Designing a minibinder for a pectinesterase inhibitor domain

The target, a pectinesterase inhibitor domain-containing protein from Escallonia rubra: MTLPHQTSSPLTLLLLALLLVSPFYANPNVNAANDSLVATVCSKTPHPEICTSILKSDPRTGTANMNDLMQISIDLASFNATATRVKSHSLLLGTTDPGLKERLNTCATDYDDVGGYLDQAMEDFKSGDYDGVNIAGSAAYDLAGDCENSFKKEPAYQSPLTNDNYNMENLGYIVVSIAYILENGG

The starting binder, 67 residues long: RRRRYRKKIIPIDPADTPDGKPGAVYEYTNLDDPDAEPVRVDPDNFNLDDLPDWLRRALDDDDDDDD

Folding the sequences together gives this model.
Amino acid sequence: MTLPHQTSSPLTLLLLALLLVSPFYANPNVNAANDSLVATVCSKTPHPEICTSILKSDPRTGTANMNDLMQISIDLASFNATATRVKSHSLLLGTTDPGLKERLNTCATDYDDVGGYLDQAMEDFKSGDYDGVNIAGSAAYDLAGDCENSFKKEPAYQSPLTNDNYNMENLGYIVVSIAYILENGG
Amino acid sequence: RRRRYRKKIIPIDPADTPDGKPGAVYEYTNLDDPDAEPVRVDPDNFNLDDLPDWLRRALDDDDDDDD
């Protein structure tokens, strides 16, 4: 005689599925609160839809609290700064026009500085110095703008870094927004 | 390279701005003079001539280098 496997009637399976799923399903506020957290951060930025896209591109965001979002934002900003610095140096090496070289050298210097500010932001975040984090995010925002604006000085050039600078400006502002929320309770 | 000032961006919620869009105030602190009051600037509407000399010189585009 086999110990009867519990009948696999549709009702029994349905009840077990409801029990297994109901705790997770009945707590939609976890997901809504997380979406609300991203909305809270991004509503303070000049381009909330871009801010949302940036934060949601990182798989850690789905379960992030505000401290996690700060960590994510500094990581993404640092990655963007490093990639843009490398791109600036690569373009600089491939360029012979003295005016274009000058703009690209400004950008390479700016993004070296951005990298340093973001390293400091991580240290300040870990020590709870949210003013320092804001200052670093603000500097990243300014330096990305400085790089882009260097191409607009006469004689003007079309910037090869416009999208990179725009992304960095958005990332810097996300860091500022989260630093402000952490300092002031949101 | 180290700035002679610090700058914070202070976000203003859209509900508190005249046009309903996100805004900001910039706050500058003189790192060389801890007794100086911070200076708040509306980045969309300010006059360089009204700023303290130390801030005006620091914000001069020629001094954004860098080096």

The site on the target is mostly helical. It includes the acidic Asp131 and Asp142, the polar Asn134 and Ser138, the nonpolar or aromatic Ile135, Tyr173, Val176 and Tyr180, and a basic residue, Lys44. The binder lays its first strand across this surface, with nearby loops adding contacts. Every structure and outcome here comes from a prediction model, and none has been tested experimentally. Each step is compared with the baseline, the best design so far.

Step 1 is R1L/Y26R. The binder's Arg1 has no stable contact, while Tyr26, on its second strand, grazes the target's Tyr141. What follows from moving a positive charge to that strand?

Result: The modelled interface deteriorates sharply. Leu1 finds no partner, Arg26 only brushes Tyr141 and Tyr173, and the binder's Arg3 loses its salt bridge to Asp142. That loss may contribute, though neither substitution can be singled out.

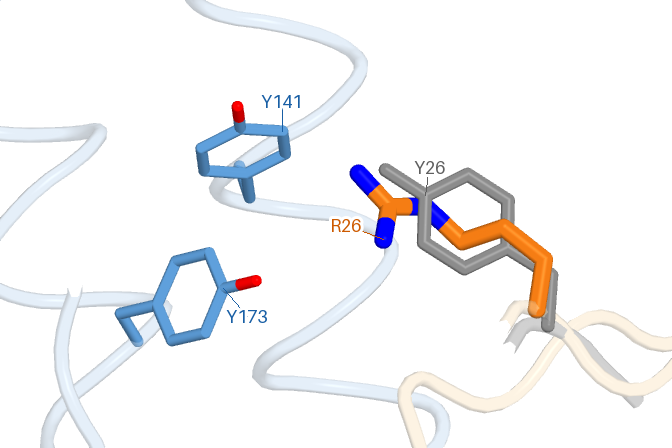
Y26R beside the target's Tyr141 and Tyr173, with the old side chain in gray, the new one in orange and target residues in blue. The close-ups each come from a single predicted structure, whose polar contacts are dashed; only those that persist from model to model count as bonds in the text.

Step 2 is K8A/P14D. On the binder's first strand, Lys8 rests against the target's Asp131 and Asn134 and forms a salt bridge with Asp131. Pro14, in a loop, skims Ser43. How does the design respond?

Result: The modelled interface deteriorates. Ala8 only grazes Asn134 and Ser138, and Asp14 makes no lasting contact. Alanine has neither the reach nor the charge to pair with Asp131, a likely cost, although removing the proline may also matter.

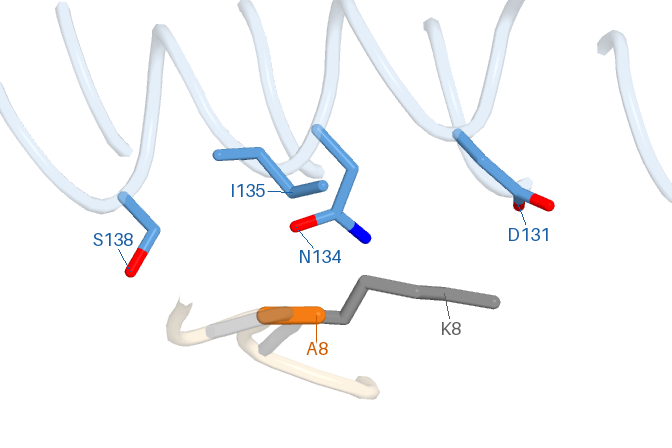
K8A with the target's Asp131, Asn134, Ile135 and Ser138.

Step 3 is I9V/P11E. The binder's Ile9 makes a backbone hydrogen bond to the target's Asn134 and lies against Ser138, Tyr173 and Val176. Pro11 sits against Lys44, Val176 and Tyr180. How do a smaller side chain and an acid fare here?

Result: There is a large deterioration in the modelled interface, and the binder can no longer be placed with confidence. Valine may fill the space less well, and glutamate probably suits the nonpolar patch poorly, even with Lys44 nearby.

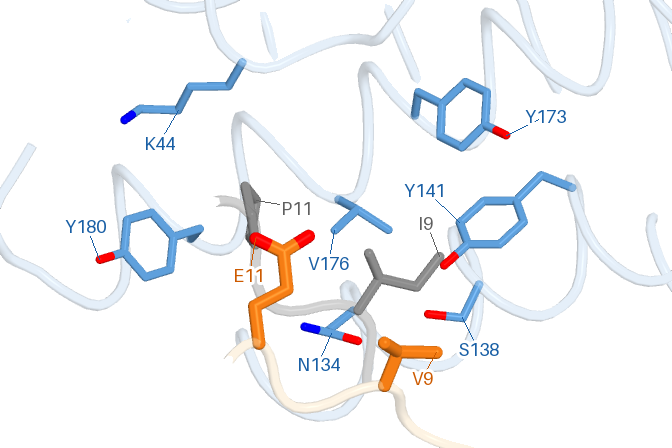
I9V/P11E among target residues including Lys44, Asn134, Tyr173, Val176 and Tyr180.

Step 4 is R3E/K8F. The binder's Arg3, in the opening loop, pairs with the target's Asp142, as Lys8 does with Asp131. What happens when one charge is reversed and the other gives way to an aromatic ring?

Result: The modelled interface deteriorates greatly, leaving no reliable pose. Neither new side chain can form a salt bridge with aspartate, and Glu3 would plausibly repel its former partner.

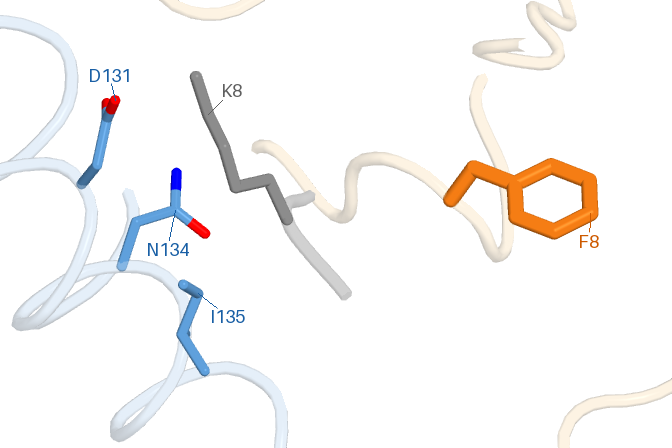
K8F laid onto the earlier pose, near the target's Asp131, Asn134 and Ile135.

Step 5 is K7R/K8G/D13Y/D66Y. The binder's Lys7 lies against the target's Asp142 in a salt bridge, Lys8 pairs with Asp131, and Asp13 with Lys44. Asp66, in the tail, has no regular partner. What do these substitutions do together?

Result: Here the modelled interface deteriorates severely, and the binder's placement is uncertain. Arginine keeps its charge, but Gly8 and Tyr13 cannot make the old salt bridges. Glycine may also loosen the strand.

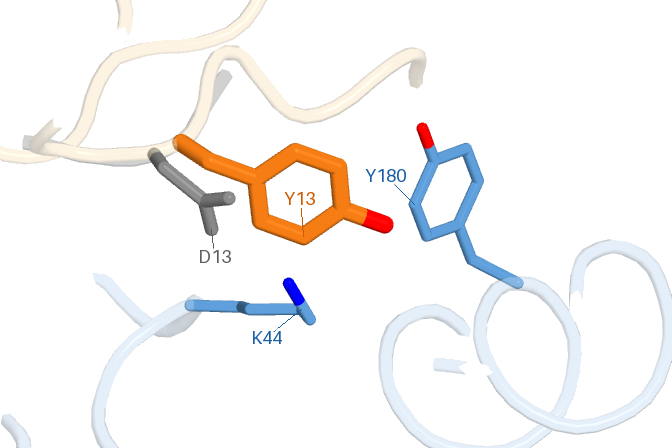
D13Y laid onto the earlier pose, near the target's Lys44 and Tyr180.

Step 6 is R3K/R6Q/P11A/P22Q. The binder's Arg3 pairs with the target's Asp142, Arg6 leans on Ile135, Pro11 meets Lys44, Val176 and Tyr180, and the loop residue Pro22 covers Thr45 and Pro46. Are these positions open to exchange?

Result: The modelled interface deteriorates by a wide margin, with no trustworthy pose. Losing the prolines could cost both packing and backbone rigidity, but the cause cannot be separated from the arginine substitutions.

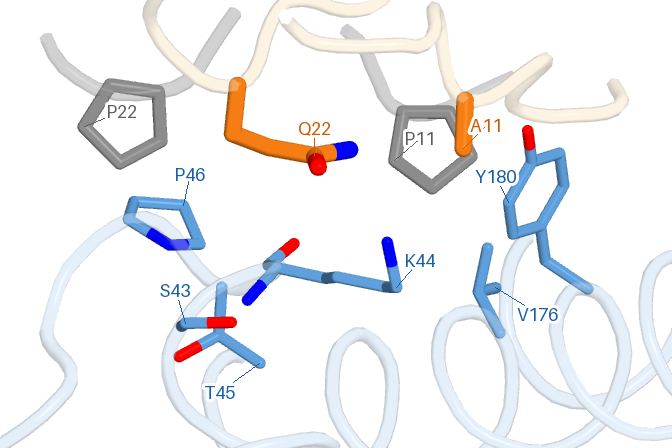
P22Q and P11A with target residues including Lys44, Thr45, Pro46, Val176 and Tyr180.

Step 7 is R6A/I10V/P11S/A24D. The binder's Arg6 touches the target's Ile135, Ile10 and Pro11 both contact Tyr180, and Ala24, on the second strand, brushes Tyr173. What comes of trimming the first strand and adding an acid to the second?

Result: A large deterioration of the modelled interface follows, and the pose shifts. Ala6 still touches Ile135 and Asp24 hydrogen-bonds to Tyr173, but Val10 loses contact and Ser11 keeps only Tyr180. The new hydrogen bond seems poor compensation for the lost packing.

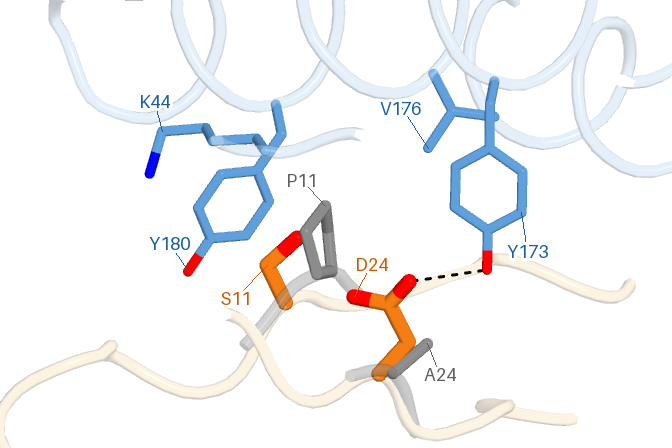
P11S and A24D with the target's Lys44, Tyr173, Val176 and Tyr180.

Step 8 is K7R/D13A. The binder's Lys7 and Asp13 form salt bridges with the target's Asp142 and Lys44, respectively. How does a larger base combine with the removal of an acid?

Result: The modelled interface deteriorates. Arg7 keeps the salt bridge and hydrogen-bonds to both the backbone and side chain of Ser138, whereas Ala13 hardly reaches Lys44. The missing charge pair is the likelier cause, though arginine is never tested alone.

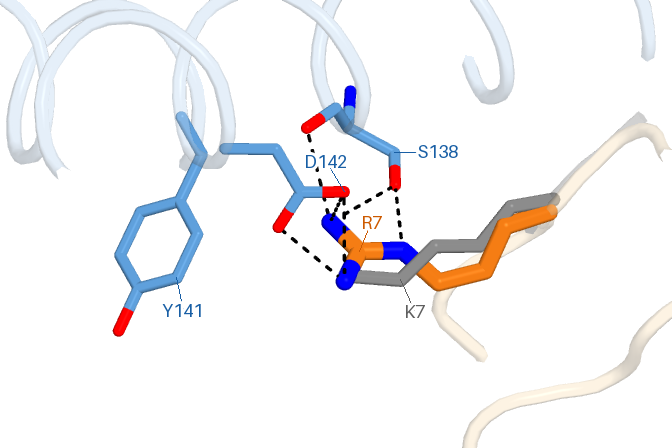
K7R with the target's Ser138, Tyr141 and Asp142.

Step 9 is R6M/P11D. The binder's Arg6 rests on the target's Ile135, and Pro11 on Lys44, Val176 and Tyr180. What if the first becomes nonpolar and the second charged?

Result: The modelled interface deteriorates, and the binder adopts a different pose. Met6 now lies against Pro46, Tyr141, Tyr173 and Val176, while Asp11 pairs with Lys152. Methionine may be taking over a nonpolar surface that aspartate suits poorly.

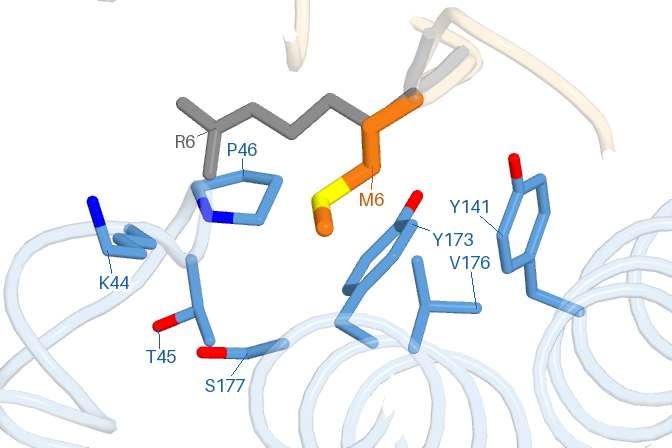
R6M with the old binder laid onto the new pose, near target residues including Pro46, Tyr141, Tyr173 and Val176.

Step 10 is K7Y/P22G. The binder's Lys7 pairs with the target's Asp142, and Pro22 sits on Thr45 and Pro46. What do an aromatic ring and a glycine bring?

Result: The modelled interface deteriorates markedly. Tyr7 lies against Ser138 and Asp142 without a salt bridge, Gly22 loses contact, and neighbouring Lys8 stops packing against Asp131. A lost charge pair and a floppier loop may both contribute.

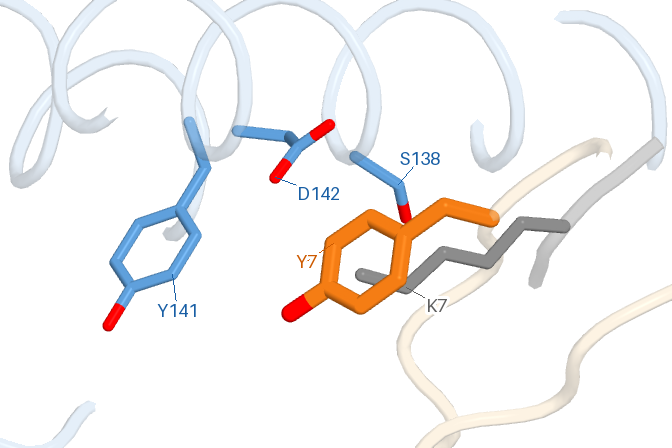
K7Y with the target's Ser138, Tyr141 and Asp142.

Step 11 is A15P/A36V/N45D/F46I. All sit in binder loops, and none of the old residues holds a contact with the target. Does changing them matter?

Result: The modelled interface deteriorates. The new residues also stay clear of the target, and the binder's Pro22 gains packing against Lys44, so the contacts do not explain the decline. The starting design is still the baseline.

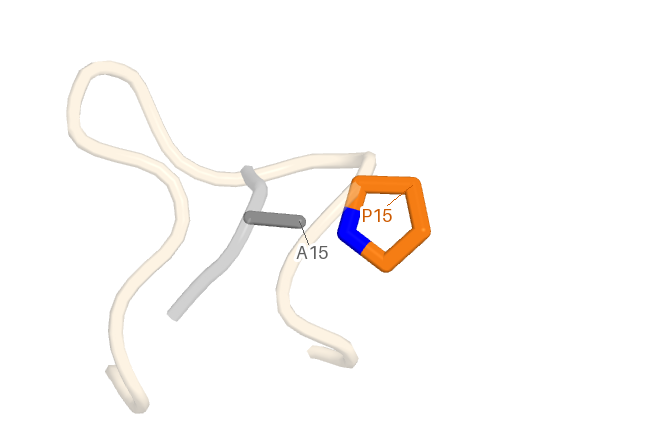
A15P, with no target residue close enough to draw.

Step 12 is Y5F/D19T. The binder's Tyr5 is on the first strand and Asp19 is in a loop, neither in sustained contact with the target. What is the effect of removing a hydroxyl and a charge?

Result: The modelled interface improves, and Y5F/D19T enters the baseline. Neither Phe5 nor Thr19 engages the target. One or both may help the binder hold its shape, but the contacts offer no explanation.

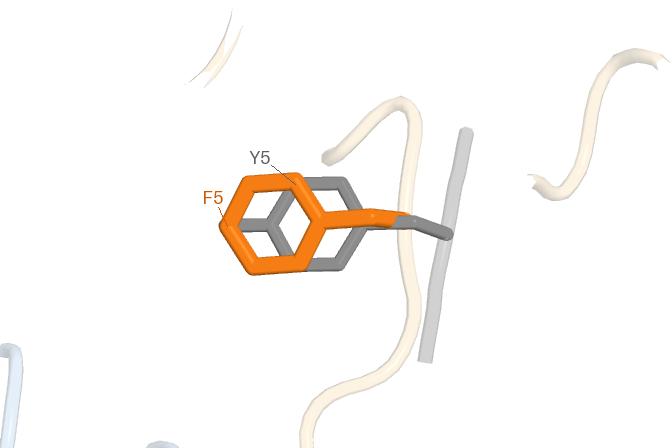
Y5F, with no target residue near enough to show.

Step 13 is A15E/L31A/E37P/D65G. These binder loop positions likewise lack stable contacts with the target. How does the baseline take them?

Result: Again the modelled interface improves, and the whole set is carried forward. The new residues make no lasting contacts, and the binder's Pro11 even loses its packing on the target's Val176. The benefit is presumably indirect and cannot be assigned to any one substitution.

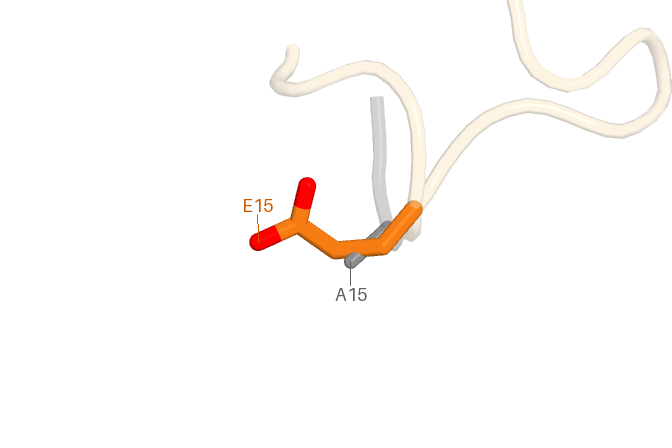
A15E, with no target residue within drawing range.

Step 14 is F46Y/D62A. The binder's Phe46 has no steady partner on the target, and Asp62, in the binder's helix, grazes the target's Asp146. What does it mean to remove one of these neighbouring acids?

Result: The modelled interface is essentially unchanged, so the baseline stays. Tyr46 remains out of contact and Ala62 still grazes Asp146. The binder's Arg1 gains salt bridges to Asp112 and Asp113, with no clear benefit.

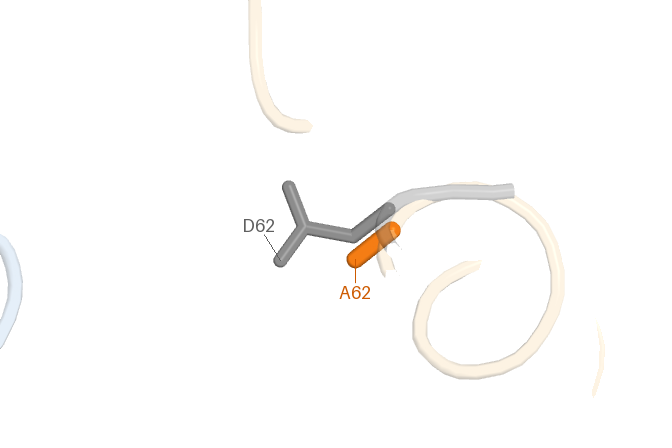
D62A, with no target residue close enough to draw.

Step 15 is R57D/D60E. Arg57 and Asp60 lie in the binder's helix, without regular target contacts. How does extra negative charge play out there?

Result: The modelled interface holds about level, and the substitutions are not kept. Asp57 and Glu60 make no stable contacts either, which may explain the tolerance.

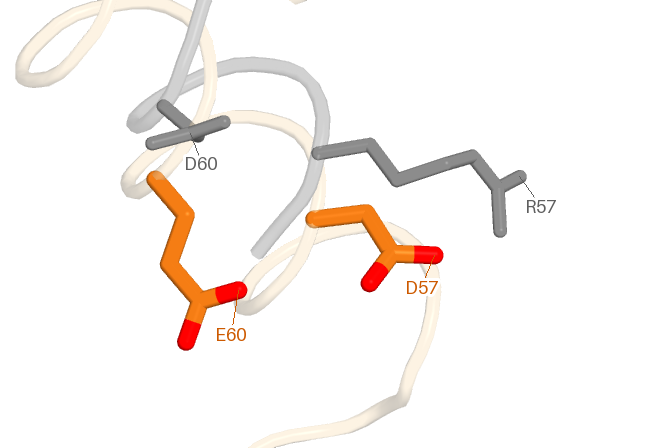
R57D/D60E, with no target residue near enough to show.

The best design comes from step 13 and carries Y5F/A15E/D19T/L31A/E37P/D65G. Its modelled interface is confidently predicted and far better than the starting one, although none of these substitutions makes steady contact with the target.

Its sequence: RRRRFRKKIIPIDPEDTPTGKPGAVYEYTNADDPDAPPVRVDPDNFNLDDLPDWLRRALDDDDDGDD

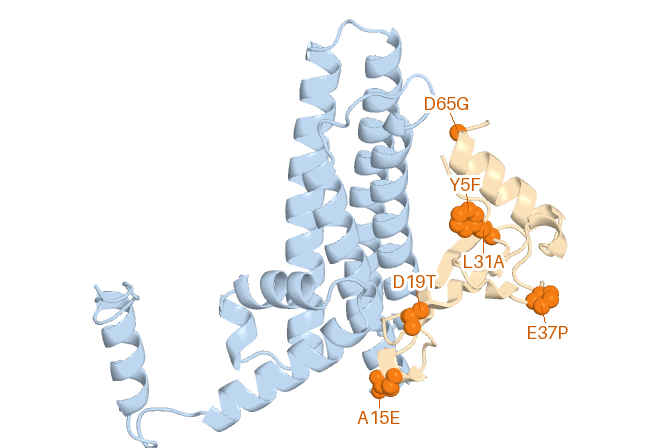
The final complex, with the target in pale blue, the binder in pale orange and side chains that differ from the start as orange spheres.

What, then, does this target want from a binder? The predictions favor a strand with complementary charges on either side of a nonpolar centre. On the binder, that means positive side chains at positions 3 and 7 for the target's Asp142 and at 8 for Asp131, and an acid at 13 for Lys44. Between them, Ile9 covers Ser138, Tyr173 and Val176, and backbone hydrogen bonds link Ile9 to Asn134 and Lys7 to Ser138. Arg6 rests on Ile135, while compact proline rings at 11 and 22 meet Lys44 and Tyr180, and Thr45, respectively.

Since substitutions always come in groups, these individual preferences are inferences. The predictions weigh against removing the paired charges, shrinking the nonpolar side chains, replacing either contacting proline, or trading packing for a new polar contact. They favor keeping the contact residues and varying those around them, where the modelled interface can still move in either direction.